# Mutating a nanobody against NusG

The target is the antitermination protein NusG from the FCB group.

Target sequence: MKKLLKSWIAIYTKPRHEKRVAKELISKGYHTYLPLVKERRKWSDRKKWVELPLFKSYLFVQTRLNETIHILKIPGIVRIVKFGDKIAIINKKSIDSIKILLKEGYKPKSTDYLLKGDSVIIKEGPLKGLTGEVTQLQDKNYFILKIDSIQSSISVKIDKAFLKSDKAK

Starting nanobody, numbered sequentially rather than by an antibody scheme: QVQLVESGGGLVQPRGSLRLSCAASGFTFPPDQMSWYRQAPGKEREMVSTIASLFGITNYSDSVKGRFTISRDNAKNTVYLHMNSLKPEDTAVYYCNAYDFGLNPWGQGTQVTVSS

Predicted starting complex, target first:
Amino acid sequence: MKKLLKSWIAIYTKPRHEKRVAKELISKGYHTYLPLVKERRKWSDRKKWVELPLFKSYLFVQTRLNETIHILKIPGIVRIVKFGDKIAIINKKSIDSIKILLKEGYKPKSTDYLLKGDSVIIKEGPLKGLTGEVTQLQDKNYFILKIDSIQSSISVKIDKAFLKSDKAK
Amino acid sequence: QVQLVESGGGLVQPRGSLRLSCAASGFTFPPDQMSWYRQAPGKEREMVSTIASLFGITNYSDSVKGRFTISRDNAKNTVYLHMNSLKPEDTAVYYCNAYDFGLNPWGQGTQVTVSS
């Protein structure tokens, strides 16, 4: 029964193939999420803004687990991320949190997965309701989201006034 | 709450053109995907065209390729279906559909009739 529901999974791609794989997946009708961040790239005598993967070599697909064999046939995909022999399921809340961060104009950066902070719920502002961790670095507060299946973390600078401790778990 | 409102349907002569609009509210535009579907009398609802937020990738059913164009205006929270070279078999109720954050709302539809 649960294997017939759509789940978010992570796809590991060849380096610099994230966009090509995402385009192919979308063209085949898969619900695909490739988080991109804008970076200024040096170009000869001009500067150019480019969108680069937030998680290098990773993208996310929402699909039924019995349909994943077809995904592996797409050129540029190395593997589907697994915990042991089971396909790792990405919490929908984590995917939605990244989407909200980016849609609200935040520019998250990859951070050390081992970096820890205090559990919080954001209580005010455009990120209200998101849960994660907060740490302080150089007198600035950073909100951290972790994606355990790909052993990655991202962080954004956040106003201390928006924070609330997460005591539910 | 997400709402989708279609407009622009009507009666048109064969080989004519028509533009449908779908105004969206209740989410940050664009959603992951916007779509047009249609349902002719006595037939099942079928996909006509889709547009993804990522890269703006479009898909079309074979029956409309080359004649219909889907487009999106993010500033107006609106998706369009430009229909050219219309045929009597394009007669149907056209529905707008969106997908984002696990929600999949439908509009109420707009009638397109291509006279014979």

The structures and binding effects here are model predictions, so experiments could tell a different story.

## Round 1: N59F+Y99T

Here's the predicted takeaway for N59F+Y99T: binding deteriorates sharply. In the parent, CDR3's Tyr99 rests against target His31 and hydrogen-bonds to target Gln62, while CDR2's Asn59 only grazes target Ile26 and Ser27. Threonine is probably too short to replace tyrosine, but the variant has no reliable placement, so neither mutation can be singled out.

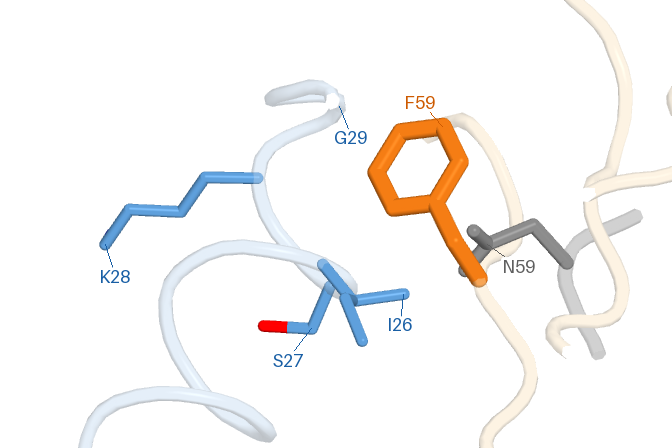
N59F near target Ile26 and Ser27, with the old side chain gray, the new one orange and target residues blue. Here and below, any dashes link polar atoms that lie close in one sampled model; the text counts only contacts that most of the models share.

## Round 2: A52F+I57D

Predicted binding under A52F+I57D is badly impaired. CDR2's Ile57 normally lies against the target helix at Lys23 and Ile26, and the binder's Ala52 brushes that same isoleucine. The new docking is uncertain. A bulky ring at 52 and a charge at 57 could each disturb this largely nonpolar contact.

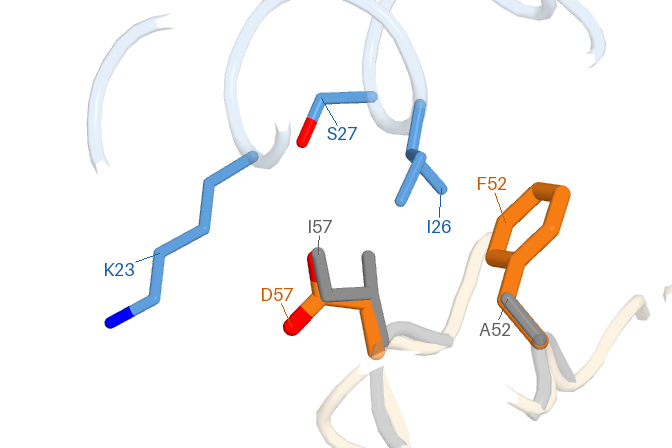
I57D and A52F overlaid on the parent's pose, by target Lys23, Ile26 and Ser27.

## Round 3: P30A+P31I+L54I+G56N

Per the model, P30A+P31I+L54I+G56N probably lowers affinity. The parent's Pro30, in CDR1, makes a backbone hydrogen bond to target Lys103, and its Leu54 sits against target Ile26 and Leu34. Pro31 and Gly56 have no lasting contacts. Replacing prolines and glycine can reshape loops, but without a dependable pose the cause stays open.

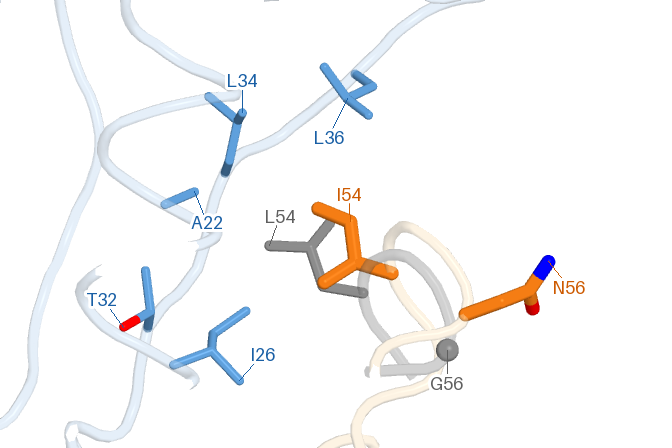
L54I and G56N near target Ile26, Leu34 and Leu36.

## Round 4: L54Y

Note: L54Y is expected to weaken the complex. It swaps the CDR2 leucine touching target Ile26 and Leu34 for a larger ring with a polar tip. The model cannot place this variant with confidence, and my guess is that tyrosine fits poorly in this parent's arrangement.

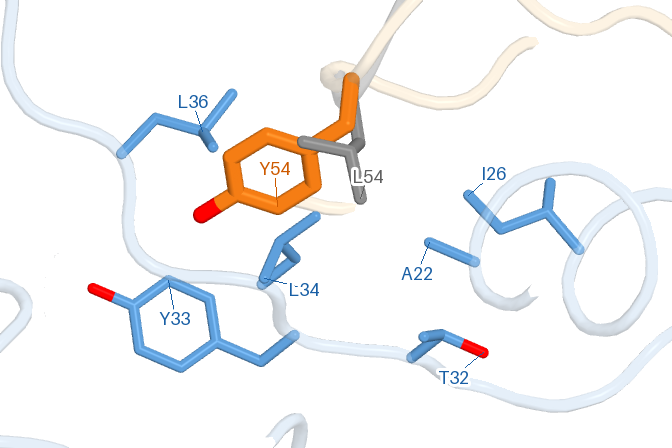
L54Y among target Ile26, Tyr33 and Leu34.

## Round 5: F101I

The F101I change seems to hurt predicted binding. Like the original CDR3 phenylalanine, Ile101 touches target Asp96, Lys99 and Ile100, but the backbone hydrogen bond to target Lys92 disappears. The binder's Thr28 and Pro30 also lose their hold on target Lys103. The ring's shape may help seat both loops in this parent.

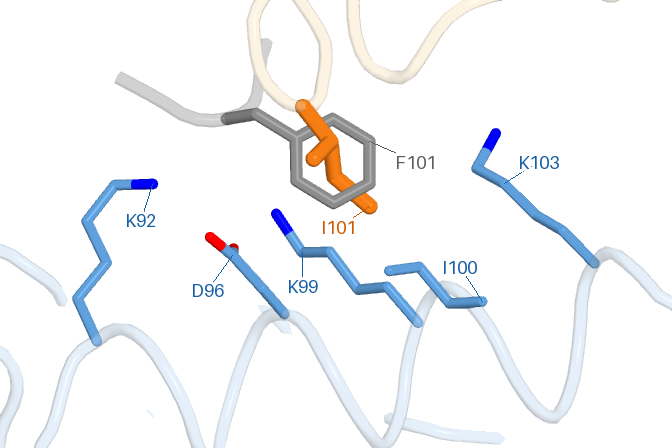
F101I beside target Lys92, Asp96, Lys99 and Ile100.

## Round 6: P30A+L54I+G56N+G102Y

What P30A+L54I+G56N+G102Y produces in the model is much weaker binding. This is round 3 with Pro31 restored and a tyrosine replacing CDR3's Gly102, which only skims target Lys92. Crowding there could explain the larger drop, though the variants also differ at 31 and neither docks convincingly.

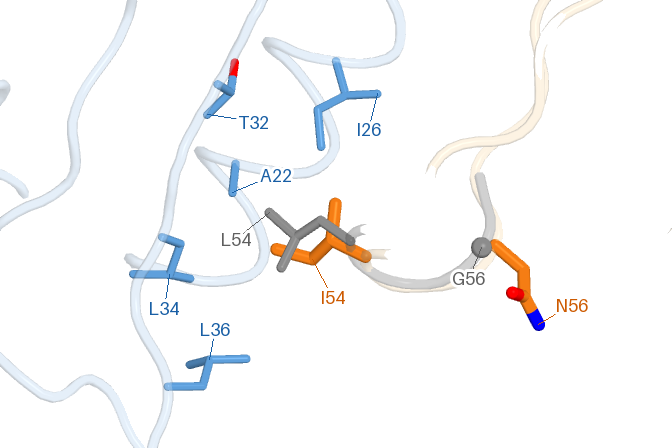
L54I and G56N with target Ala22, Ile26 and Leu34.

## Round 7: I57A

Here's the takeaway for I57A: predicted binding deteriorates. Ala57 still reaches target Ile26 but no longer Lys23. Binder Thr28 lets go of target Lys103, and binder Asp100 loses its salt bridge to target Lys99.

There are gains, as binder Asp32 settles against that lysine and binder Asn59 hydrogen-bonds to the backbone of target Ser27, but they don't compensate. Isoleucine's bulk likely steadies CDR2 on the helix.

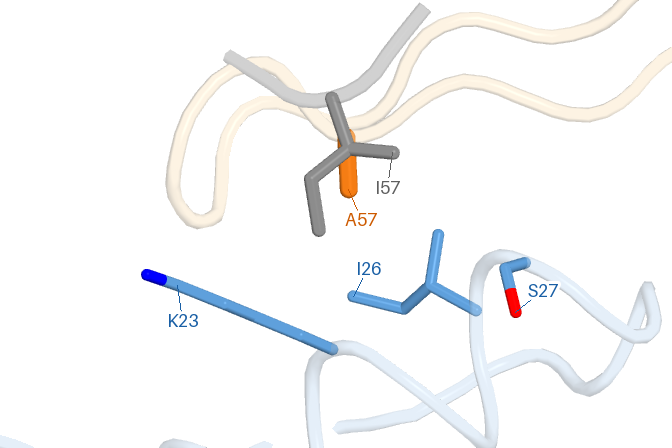
I57A facing target Lys23, Ile26 and Ser27.

## Round 8: F55V+G102L

Modelled binding under F55V+G102L is severely impaired. The parent's Phe55, in CDR2, spans target Lys19 and Leu36, which valine may be too short to do. Leucine also adds bulk at binder position 102, as tyrosine did in round 6. With no trustworthy pose, either could be responsible.

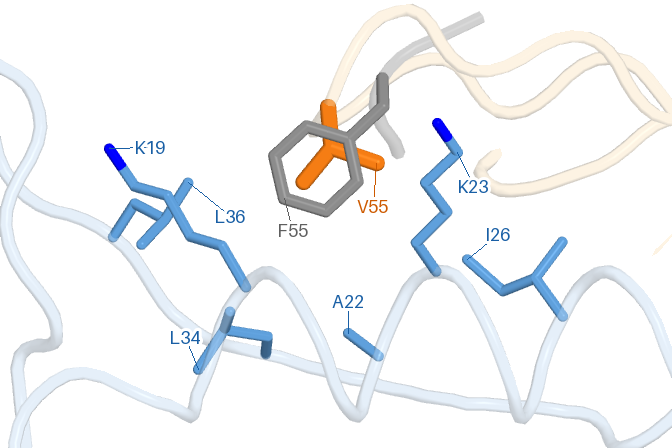
F55V near target Lys19, Lys23 and Leu36.

## Round 9: L54F+I57K+D100E+F101T

Per the model, L54F+I57K+D100E+F101T probably lowers affinity a great deal. All of these binder positions touch the target in the parent. Glutamate keeps the charge Asp100 uses to pair with target Lys99 and Lys103, but changes its reach. Threonine removes the ring at 101, phenylalanine enlarges 54, and Lys57 would bring positive charge near target Lys23. The docking is too uncertain to separate these effects.

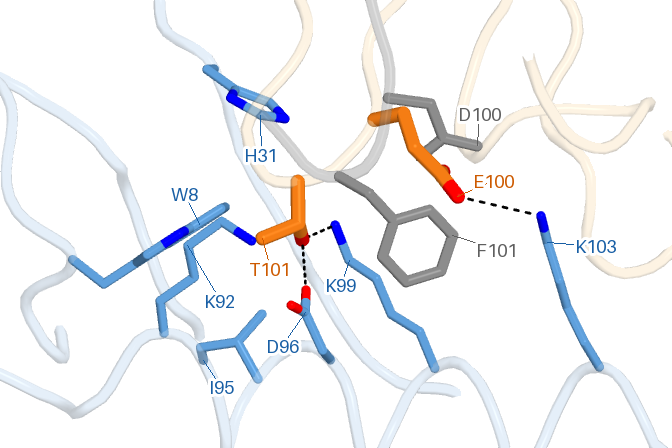
F101T and D100E near target Asp96, Lys99 and Lys103.

## Round 10: F101W

Note: F101W is expected to weaken the complex considerably. Tryptophan keeps an aromatic ring at the binder position facing target Asp96, Lys99 and Ile100, yet no convincing complex emerges. Taken with round 5, this suggests the parent needs phenylalanine's particular size and shape.

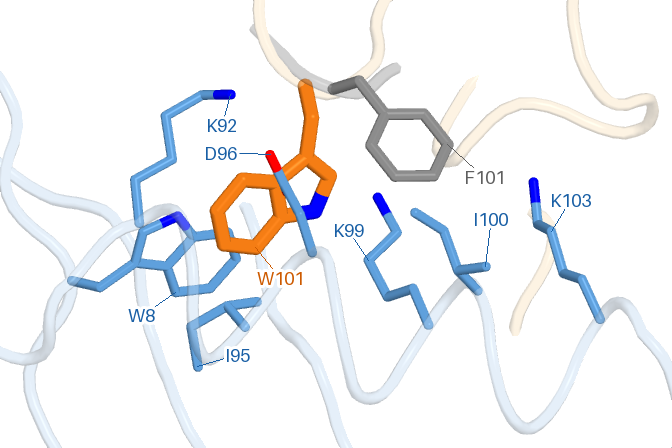
F101W overlaid on the parent's pose, by target Asp96, Lys99 and Ile100.

## Round 11: L103E

The L103E change seems to help predicted binding, and it becomes the new parent. Neither leucine nor glutamate at this CDR3 position holds a steady target contact, so the contacts don't explain the gain. Long-range attraction to a lysine-rich target is one possibility.

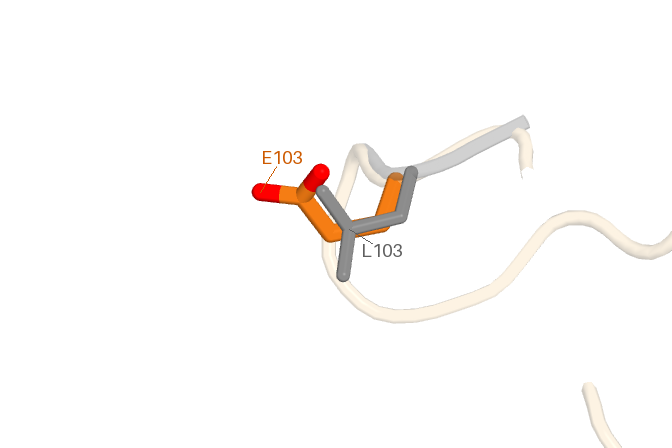
L103E, with no target residue close enough to draw.

## Round 12: D32T+L54I

What D32T+L54I produces is far weaker predicted binding. Threonine cannot make the salt bridge from CDR1's Asp32 to target Lys99, and isoleucine moves the branch point of the side chain touching target Ile26. Every variant containing L54I so far has fared worse and docked unreliably, but it has never been tested alone.

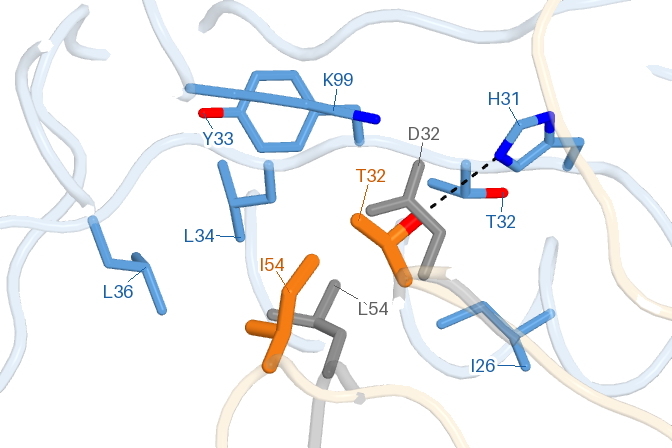
L54I and D32T with target Ile26, Leu34 and Lys99.

## Round 13: F29L+P30A+F55L+G56N

Per the model, F29L+P30A+F55L+G56N probably boosts affinity, and the whole set carries forward. The binder shifts its pose. CDR1's Leu29 now meets target Asp96 and Lys99, where Phe29 had no steady contact. Leu55 keeps phenylalanine's contacts with target Lys19, Lys23 and Leu36, while Ala30 and Asn56 make no lasting ones.

Binder Gln33 now leans on target Ile26 and hydrogen-bonds to the backbone of target Tyr30 and Thr32. In exchange, binder positions 28 and 30 release target Lys103, and binder Tyr99 loses its bond to target Gln62. The new seating seems worth that trade, though no single mutation can claim it. P30A and G56N, both present in earlier setbacks, are tolerated in this company.

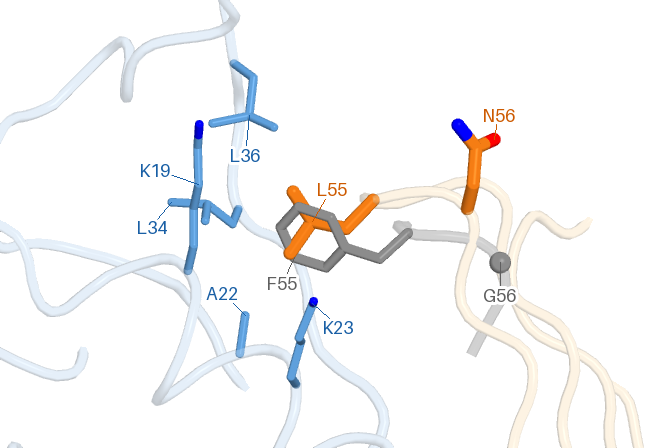
F55L and G56N near target Lys19, Lys23 and Leu36.

## Round 14: D100L

Note: D100L is expected to weaken the complex greatly. In this parent, binder Asp100 touches and hydrogen-bonds to target His31 and forms a salt bridge with target Lys99. Leucine is similar in shape but nonpolar, and keeps none of this. Binder Tyr99 also loses its backbone bond to His31, and a new bond from binder Asp32 to that histidine doesn't make up the difference. The carboxylate looks like an anchor.

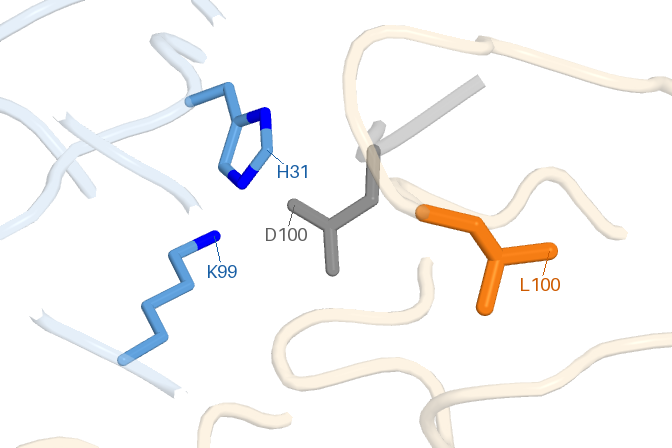
D100L beside target His31 and Lys99.

## Round 15: T50D+A52W

The T50D+A52W change seems to hurt predicted binding badly. Both CDR2 residues sit at the edge of target Ile26 in the parent, and the variant finds no secure placement. As in round 2, a charge and a large ring arrive together beside a hydrophobic residue, and either might be unwelcome.

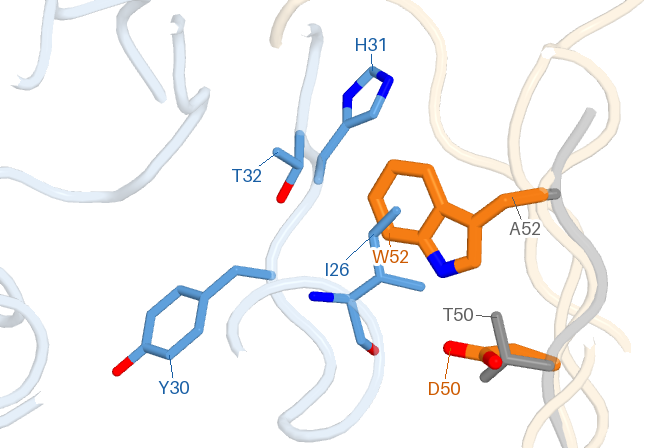
A52W and T50D overlaid on the parent's pose, near target Ile26 and His31.

## Round 16: A52G+N104S

What A52G+N104S produces in the model is much weaker binding, with uncertain docking. The parent's Ala52 and Asn104 only graze target Ile26 and Lys6, respectively, so the contacts explain little. Glycine may loosen CDR2, or serine may fall short of the lysine.

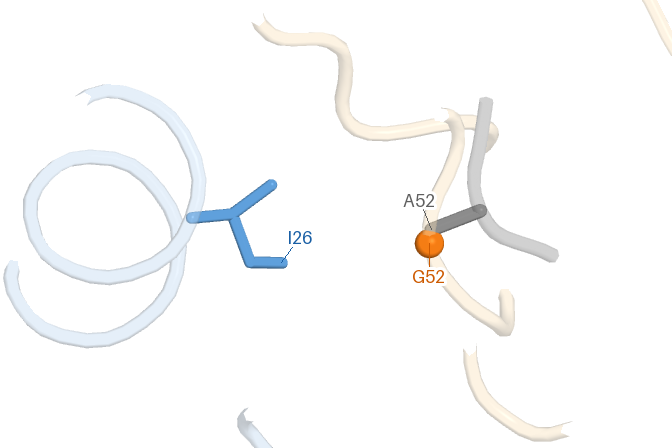
A52G next to target Ile26.

## Round 17: Q33N+T50I+I57D+D100H

Here's the predicted takeaway for Q33N+T50I+I57D+D100H: binding deteriorates sharply. Shortening binder Gln33 may put the backbone of target Tyr30 and Thr32 out of reach, and His100 lacks the negative charge that pairs with target Lys99. Positions 50 and 57 both change polarity beside target Ile26. No reliable pose remains to apportion the loss.

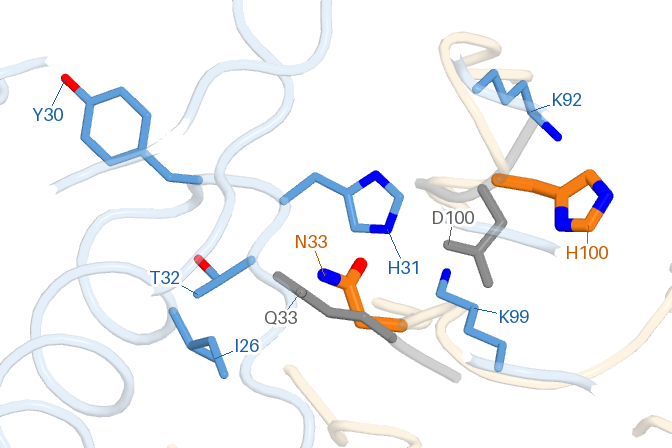
Q33N and D100H overlaid on the parent's pose, with target Tyr30, His31, Thr32 and Lys99.

## Round 18: L54Y+N59H

Predicted binding under L54Y+N59H is improved, and both mutations are kept. Binder Leu54 touched target Ile26, Leu34 and Leu36, whereas Tyr54 lies against target Tyr33 and hydrogen-bonds to the backbone of Leu34. His59 retains asparagine's contact with target Ser27.

Binder Thr50 now engages target Ile26, and binder Leu55 trades target Lys19 for Leu34. Binder Tyr99 loses its backbone bond to target His31. L54Y alone was unfavorable in round 4, so its fit probably depends on the changed parent, on His59, or on both.

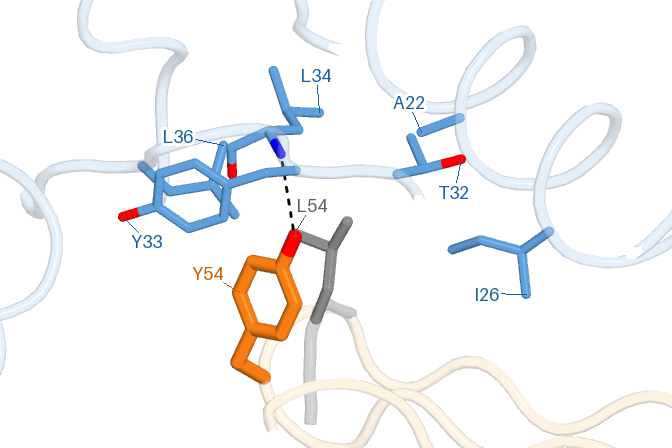
L54Y with target Tyr33, Leu34 and Leu36.

## What the predictions favor against NusG

The best design combines the mutations of rounds 11, 13 and 18. It is predicted to bind far better than the start, with a confidently modelled interface.

Final sequence: QVQLVESGGGLVQPRGSLRLSCAASGFTLAPDQMSWYRQAPGKEREMVSTIASYLNITHYSDSVKGRFTISRDNAKNTVYLHMNSLKPEDTAVYYCNAYDFGENPWGQGTQVTVSS

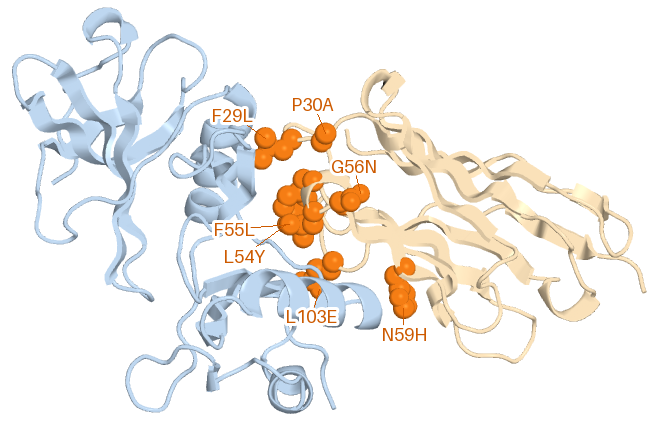
The final complex, with the target pale blue, the binder pale orange and side chains that differ from the start as orange spheres.

The predictions favor acidic binder residues at 32 and 100, both paired with target Lys99. Asp100 also bonds to target His31, which binder Tyr99 rests against. Gln33 supplies a polar side chain long enough to reach the target backbone, and Asn104 bonds to target Lys6.

Around these, the model prefers medium-sized hydrophobic side chains: Leu29 against target Asp96, Lys99 and Ile100, Leu55 against Leu34 and Leu36, and Ile57 against Lys23 and Ile26. Binder Thr50 adds to the cover on Ile26, while Met47 and His59 meet target Ser27. Tyrosine suits position 54 in the final context, and Glu103 helps without a steady contact.

The clearest things to avoid are removing the charge at 100, trimming Ile57 and, at least in the starting pose, replacing Phe101 with isoleucine or tryptophan. Changing Ala52, adding bulk at Gly102 and putting charge at 50 or 57 also look unfavorable, though these were only tried alongside other mutations.